Side-chain changes in a nanobody against CutA

The nanobody covers a surface of the divalent-cation tolerance protein CutA, from the PVC group, made up of two helical stretches, the loop following the second, and neighbouring strands. Its CDR2 lies against the helices, while CDR3 reaches along the loop to the strands.

Target sequence: MGVERSDAASAPASDEALVVLVTAPDLAVADRLAADLVQRRIAACVNLVEGVTSVYRWEGQVQRAAEVLMVVKTVRARLRELEAFLGAEHPYEVPECVALAPAHVAGPYLGWLRDATRP

Starting nanobody: QVQLVETGGGLVQPGGSLRLSCTASGFTFSSYHMNWVRQAPGKGLEWLSGIFRGTGSGYYADSVKGRFTISRDNAKNTLYLQMNSLQPDDTAVYFCARDRRQPRQAILDYWGQGTQVTVSS

The two are predicted to dock like this:
């Protein structure tokens, strides 16, 4: 009987770090969204990456758009608020919000990230 | 029958201030991001500022950051632009415009008729 199914696998910790991918139409929008997220403590940090070309299908056509990639550092406990914020404030009809669980986060950085995202 | 009507333009001396208003009708104002754009004599359109539909957070072009403040009152269906420290090169027709909701594009689909701002001695 090798392995009990982990309770961690069925109930991820609320302070688990997440990296969330979000896109914006330009730097001005991305910067304002990022500032609001950090000011509200929904995110600890947001990296803004320019030079992104998105290729996607919309209304039956493959389209291309220049975007800014936002790499949002937060915790699981704040994910619902992040999604609600994007739904309410993001200019897109269907905002990108793709959460990734990191394999590892260095302890001191994880500590800071958790503190920065407390309400 | 979306309508946007700008008011509050006029003649002002350098260093002065004006507050523009844009009254919206024919759509659910609180559901849309709103923008200010200007066109100086003989120039193309210059986007100045946008404002989020929910929180009312504003964002700005570098040319006006720190001098202009965008705001909205969703109960009154009105968009505002407070313009401070005006200089002659701020002379333009000022338009409010609605951000059309799109999956990955920001497009201004309806515009007001504009209000003239003239900054001169």
């Amino acid at each position: 009987m090798g392995v009990e199914r982990s309770d961690a696998a069925s109930a991820p910790a609320s302070d688990e770090a997440l990296v969330v991918l979000v896109t914006a139409p330009d730097l001005a929008v991305a910067d304002r969204l990022a500032a609001d997220l950090v000011q509200r403590r929904i995110a600890a940090c947001v990296n803004l990456v320019e030079g992104v070309t998105s290729v996607y299908r919309w209304e039956g056509q493959v389209q291309r758009a220049a975007e800014v990639l936002m790499v949002v550092k937060t915790v699981r406990a704040r994910l619902r608020e992040l999604e609600a914020f994007l739904g309410a404030e993001h200019p897109y009809e269907v905002p990108e919000c793709v959460a990734l669980a990191p394999a590892h986060v260095a302890g001191p950085y994880l500590g800071w990230l958790r503190d920065a995202t407390r309400p | 029958q979306v309508q946007l009507v700008e008011t509050g333009g006029g003649l002002v001396q350098p260093g002065g201030s004006l507050r523009l208003s844009c009254t919206a009708s024919g759509f659910t104002f609180s559901s849309y991001h709103m923008n200010w754009v200007r066109q100086a004599p003989g120039k193309g359109l210059e986007w100045l500022s946008g404002i989020f539909r929910g929180t009312g957070s504003g964002y700005y072009a570098d040319s006006v950051k720190g001098r202009f403040t965008i705001s909205r009152d969703n109960a009154k269906n009105t968009l505002y632009l407070q313009m401070n420290s005006l200089q002659p090169d701020d002379t333009a027709v000022y338009f409010c415009a609605r951000d059309r909701r799109q999956p990955r594009q920001a497009i201004l689909d309806y515009w007001g008729q504009g209000t003239q701002v003239t900054v001169s001695s």

All structures and shifts in binding described here are computed predictions, not experimental observations. Numbering is sequential along each chain and follows no antibody scheme. Each mutant is made from, and compared with, the template, meaning the best design so far.

1. The nanobody's glycine 58, in CDR2, changes to tyrosine. The glycine only grazes target Arg32. Predicted binding is reduced, and the mutant cannot be placed reliably on CutA. A large ring may disturb a local conformation that glycine allows.

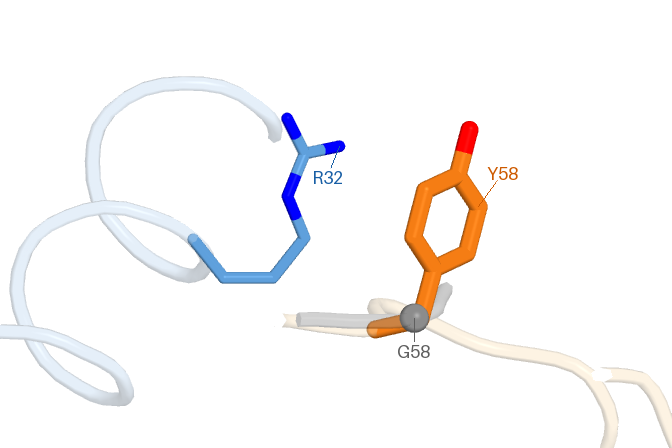
Glycine 58 to tyrosine, overlaid on the template's pose near target Arg32, with the old residue gray, the new orange and the target blue. Throughout, dashed lines are the polar contacts of just the one model drawn; the text goes by what most predictions agree on, which may be fewer bonds.

2. Phenylalanine 52, which rests against target Arg32, Leu33 and Glu89, changes to tryptophan. The mutant is a poorer predicted binder, with no dependable docking geometry. The space between the helices probably suits the smaller ring.

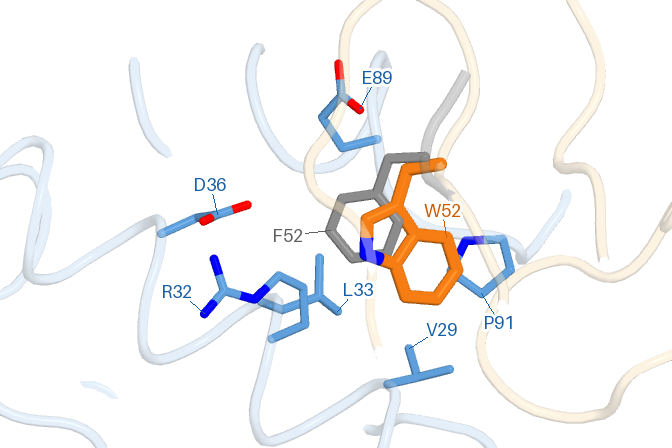
Phenylalanine 52 to tryptophan, overlaid on the template's pose near target Arg32, Leu33 and Glu89.

3. Glycine 58, at the edge of target Arg32, changes to glutamine. Predicted affinity is lower, and the binding mode is uncertain. Since a flexible polar residue also fares poorly, the difficulty seems to go beyond aromatic bulk.

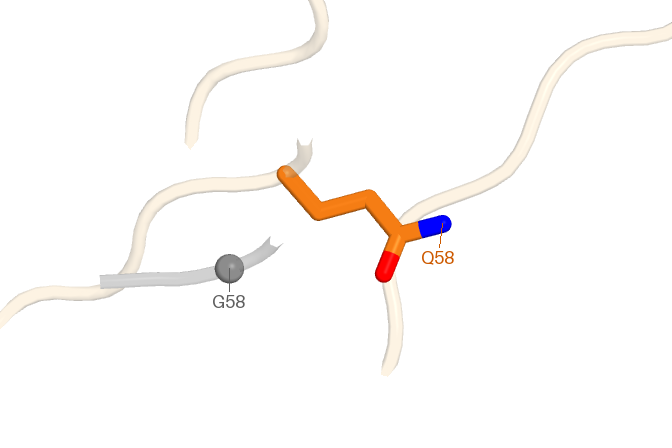
Glycine 58 to glutamine, with no target residue near enough to draw.

4. Arginine 104 in CDR3 changes to glycine. The arginine forms salt bridges with target Glu67 and Glu96, hydrogen-bonds to Thr23 and lies against Tyr56 and Tyr92. The change is predicted to weaken binding. No trustworthy complex emerges, plausibly because glycine leaves this whole patch unfilled.

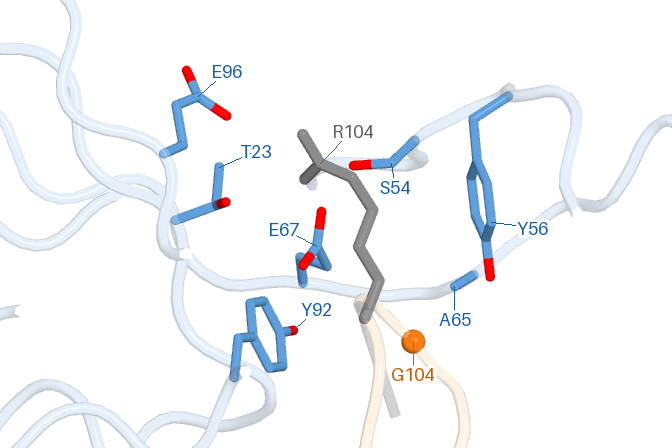
Arginine 104 to glycine, among target Thr23, Tyr56, Glu67, Tyr92 and Glu96.

5. Serine 57, which touches target Arg32 and hydrogen-bonds to Asp36, changes to lysine. This mutant is expected to be a weaker binder, and its placement is unresolved. Although lysine could pair with the aspartate, it may be too long, or be repelled by the arginine.

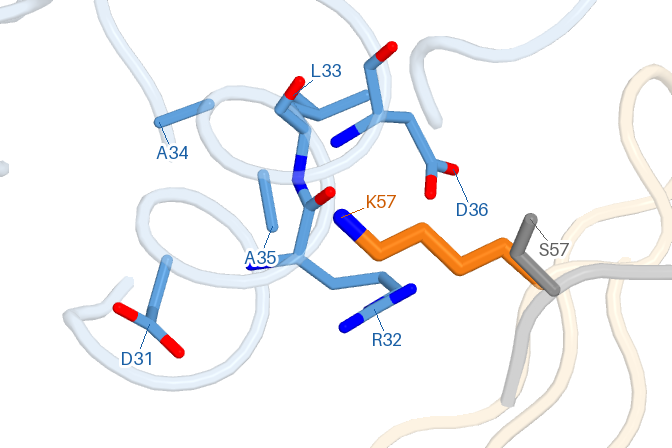
Serine 57 to lysine, overlaid on the template's pose near target Arg32 and Asp36.

6. Threonine 55 changes to aspartate. The threonine sits against target Glu89, hydrogen-bonding to it through both backbone and side chain. Predicted binding is reduced. The new contacts are uncertain, but replacing a hydroxyl donor with a negative charge probably repels the glutamate.

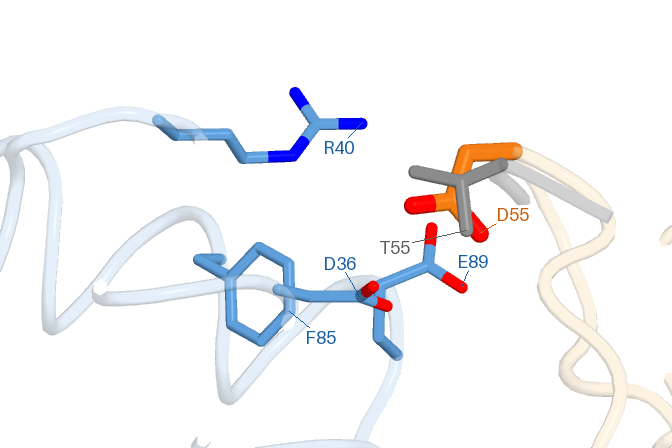
Threonine 55 to aspartate, overlaid on the template's pose near target Asp36, Arg40, Phe85 and Glu89.

7. Glycine 54, whose backbone hydrogen-bonds to target Glu89, changes to valine. Predicted affinity is higher, and this mutant replaces the starting design as the template. Valine keeps the bond and adds side-chain contact with the glutamate, which may steady CDR2. The backbone of nanobody Arg53 now also bonds to that glutamate, and nanobody Arg101 bonds to the backbone of target Gly87 and His90, although nanobody Arg104 loses its salt bridge to target Glu96.

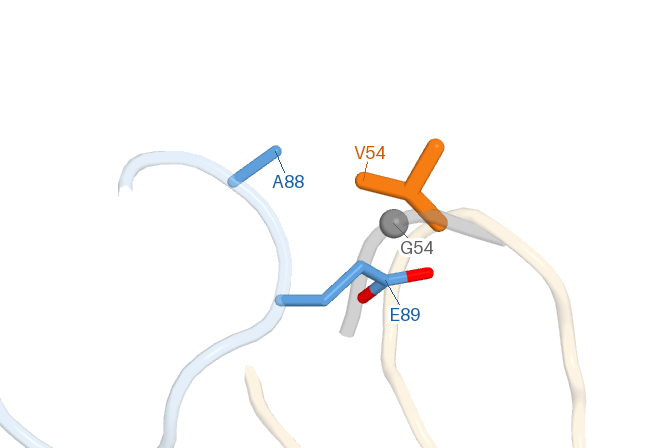
Glycine 54 to valine, beside target Ala88 and Glu89.

8. Arginine 53 changes to serine. The arginine hydrogen-bonds to the backbone of target Ala88 and, through its own backbone, to target Glu89. The result is a far poorer predicted binder with no settled position on CutA. Serine is probably too short to reach the carbonyls exposed where the target helix ends.

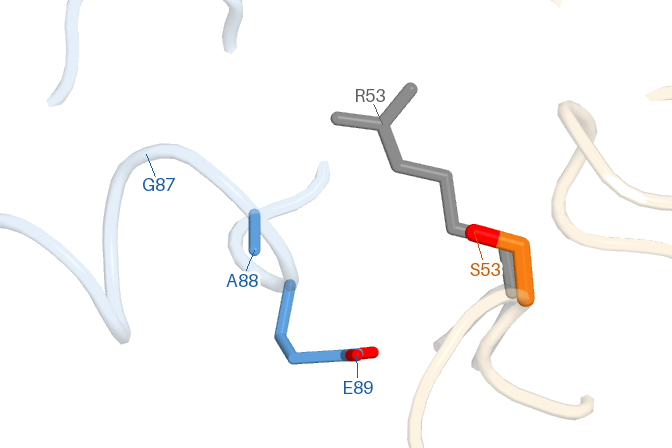
Arginine 53 to serine, beside target Gly87, Ala88 and Glu89.

9. Glutamine 105, in faint contact with target Pro91 and Tyr92, changes to arginine. Predicted binding is improved, and the change is carried forward. Arginine brushes the same residues as well as target Tyr56, Trp58 and Gln63. Its reach or charge may help, but such light contacts do not establish the cause.

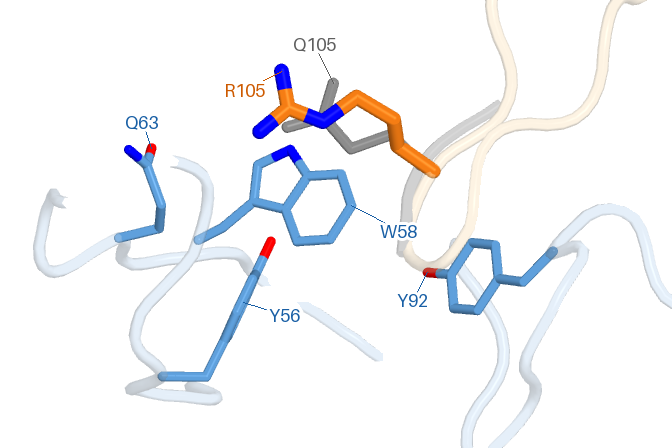
Glutamine 105 to arginine, near target Tyr56, Trp58, Gln63 and Tyr92.

10. Aspartate 99, a CDR3 residue with no lasting target contact, changes to leucine. Predicted affinity is much higher, and the mutant becomes the template. Leucine settles against target Pro91, and nanobody Arg105 now leans on target Trp58, while nanobody Arg53 loses its packing against target Ala88. The likely benefit is that a nonpolar group covers the proline ring where a charge would be costly to bury.

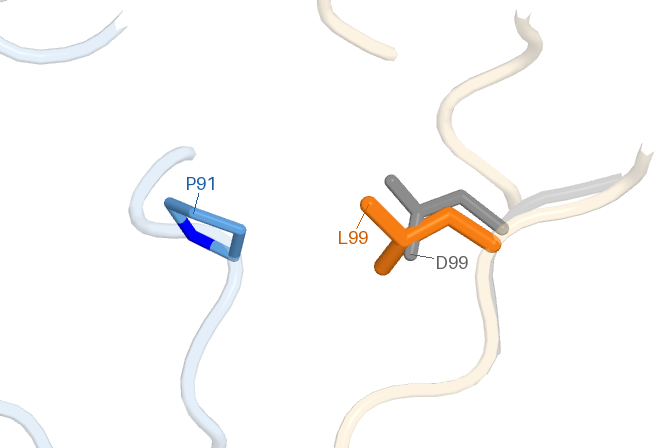
Aspartate 99 to leucine, beside target Pro91.

11. Valine 54, which lies against target Glu89 and makes a backbone hydrogen bond to it, changes to alanine. Predicted binding is essentially unchanged, so valine stays. Alanine preserves both interactions, though nanobody Arg53 loses its backbone bond to the glutamate. A methyl group appears sufficient to supply what glycine lacks.

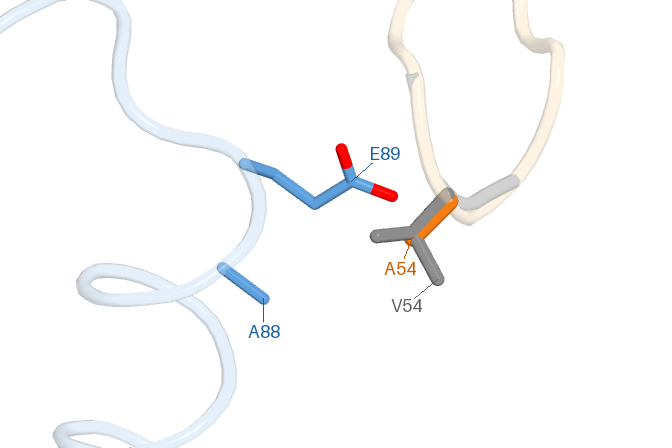
Valine 54 to alanine, beside target Ala88 and Glu89.

12. Arginine 53, still hydrogen-bonded to target Ala88 and Glu89, changes to histidine. The mutant is expected to be a weaker binder. The bond to Ala88 survives, that to Glu89 disappears, and nanobody Thr55 meets target Phe85. Mutant 11 loses the same bond without penalty, so arginine's length and charge are a likelier explanation, consistent with the serine result.

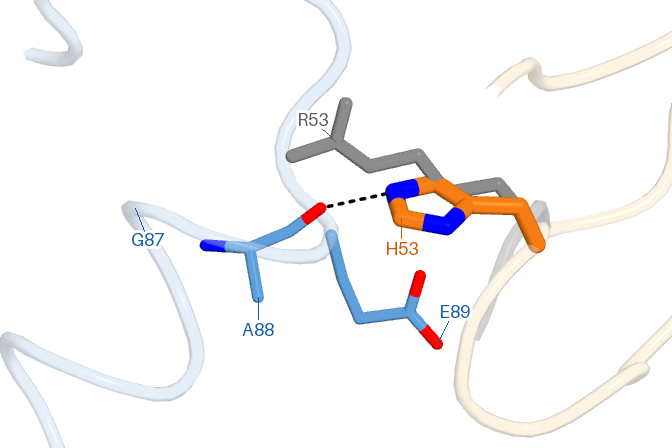
Arginine 53 to histidine, beside target Gly87, Ala88 and Glu89.

13. Glutamine 102 changes to leucine. The glutamine contacts target Trp58 and pairs backbone to backbone with target Glu93. Predicted affinity is about the same, and the template is retained. Leucine keeps the pairing but leaves the tryptophan, while nanobody Arg53 regains its packing against target Ala88. The main chain seems to matter most here.

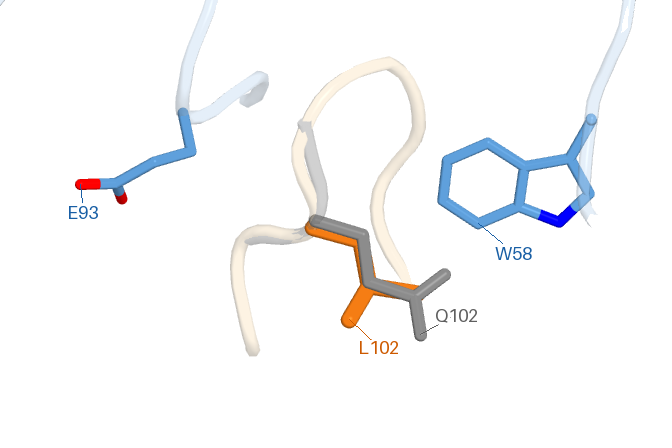
Glutamine 102 to leucine, near target Trp58 and Glu93.

14. Arginine 101 changes to valine. The arginine stretches along target Pro91, Tyr92 and Glu93 and hydrogen-bonds to the backbone of Gly87 and His90. Predicted binding is sharply reduced. Valine touches only Glu93, and nanobody His33, Arg104 and Arg105 lose packing against target Glu89, Tyr92 and Trp58, respectively, although nanobody Arg53 gains contacts with target Glu89 and His90. The long arginine probably anchors CDR3 and positions its neighbours.

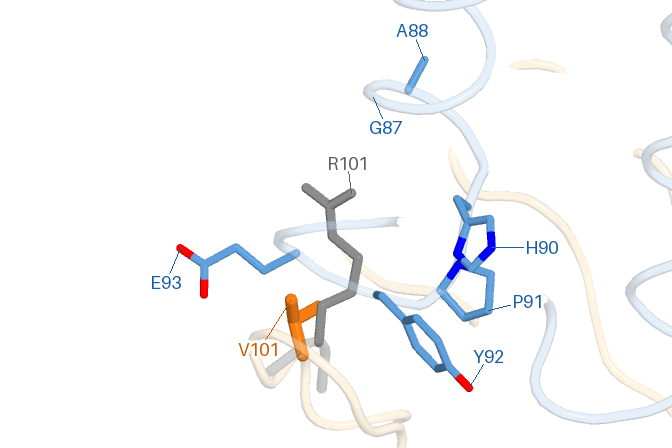
Arginine 101 to valine, along target Gly87, His90, Pro91, Tyr92 and Glu93.

15. Tyrosine 59, which covers target Ala28, Val29 and Arg32, changes to glutamine. This is predicted to weaken binding. Glutamine keeps Ala28 and Arg32 but misses Val29, while nanobody Thr55 picks up target Phe85. A broad ring likely suits this partly nonpolar helix face better than an amide does.

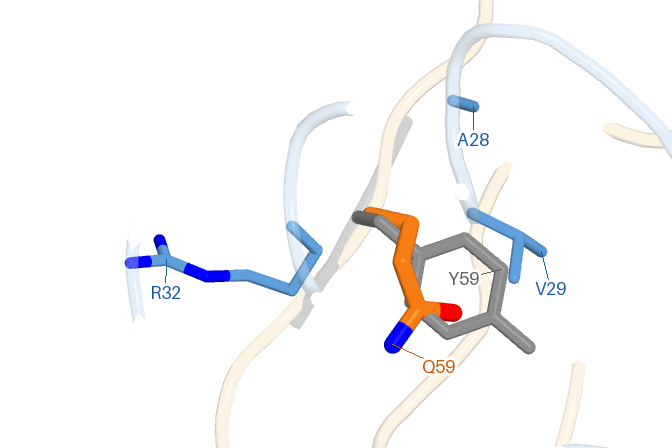
Tyrosine 59 to glutamine, against target Ala28, Val29 and Arg32.

16. Glycine 58, still only skimming target Arg32, changes to isoleucine. Predicted affinity is lower. The isoleucine backbone hydrogen-bonds to that arginine and nanobody Val54 meets target Ala88, but nanobody Arg104 parts from target Glu67 and Tyr92. Together with the tyrosine and glutamine results, this suggests that added bulk here alters how the nanobody sits.

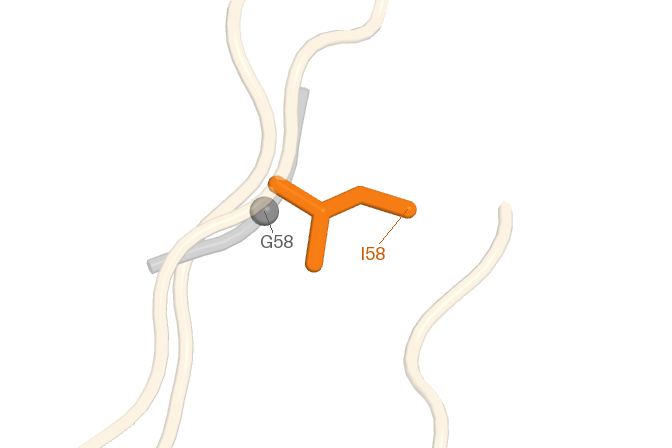
Glycine 58 to isoleucine, with no target residue near enough to draw.

17. Arginine 104, now salt-bridged to target Glu67 and Glu96 and touching Tyr92, changes to phenylalanine. The mutant is a comparable predicted binder, and arginine is kept. The ring lies against target Tyr56, Trp58 and Val94. Nonpolar contact apparently makes up for the lost charge pairing, an exchange that glycine cannot offer.

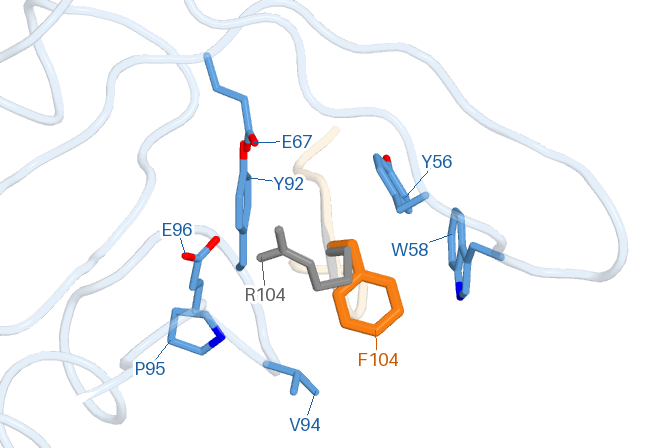
Arginine 104 to phenylalanine, among target Tyr56, Trp58, Glu67, Tyr92, Val94 and Glu96.

18. Arginine 105, which rests on target Trp58, changes to isoleucine. Predicted binding is reduced. Isoleucine loses the tryptophan and makes only glancing contact with target Tyr56, Pro91 and Tyr92. Arginine thus outranks both glutamine and isoleucine, perhaps because a long cationic side chain can reach the aromatic ring and is attracted to it.

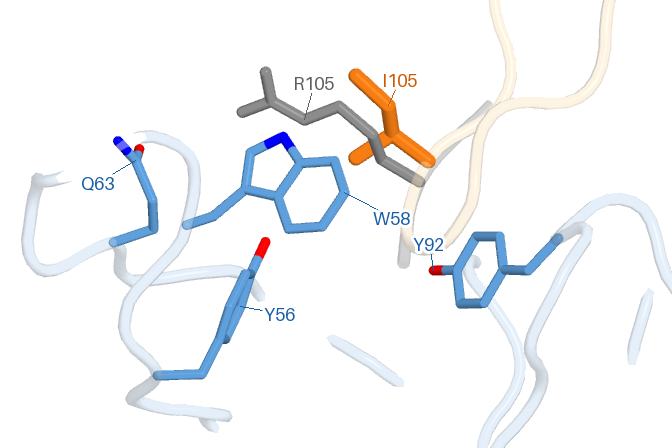
Arginine 105 to isoleucine, near target Tyr56, Trp58, Gln63 and Tyr92.

The best design overall is mutant 10, which combines glycine 54 to valine, glutamine 105 to arginine and aspartate 99 to leucine. It is a far better predicted binder than the starting nanobody, and its interface is modelled with confidence.

Final nanobody: QVQLVETGGGLVQPGGSLRLSCTASGFTFSSYHMNWVRQAPGKGLEWLSGIFRVTGSGYYADSVKGRFTISRDNAKNTLYLQMNSLQPDDTAVYFCARLRRQPRRAILDYWGQGTQVTVSS

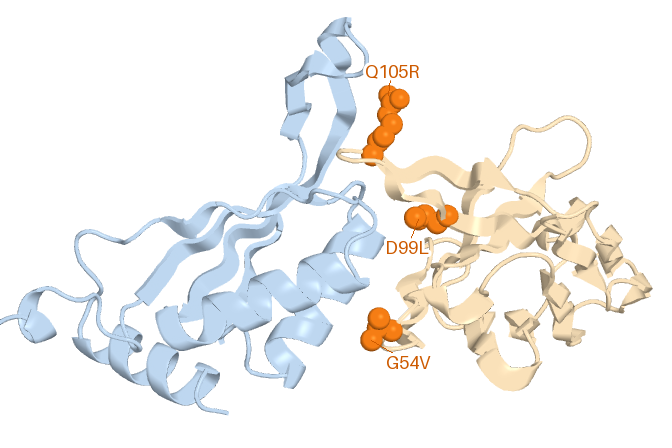
The final complex, with CutA pale blue, the nanobody pale orange and the side chains that differ from the start as orange spheres.

The predictions favor a binder that grips the target's helix end and loop, from Gly87 to Glu93. The largest effects point to arginines at nanobody positions 53 and 101, which reach the target backbone, and to nonpolar leucine at 99, over target Pro91. Around target Glu89, they favor valine or alanine at nanobody position 54 and threonine at 55. Against the other helix, the preferred nanobody residues are Phe52, the small hydrogen-bonding Ser57 and the aromatic Tyr59.

Toward the strands there is more latitude. Nanobody position 102 accepts glutamine or leucine and 104 accepts arginine or phenylalanine, although 105 does best with arginine. Predicted binding suffers with bulk at 58, larger residues at 52 or 57, an acid at 55 or 99, glycine at 54 or 104, loss of the ring at 59, and shorter replacements for the arginines at 53, 101 and 105.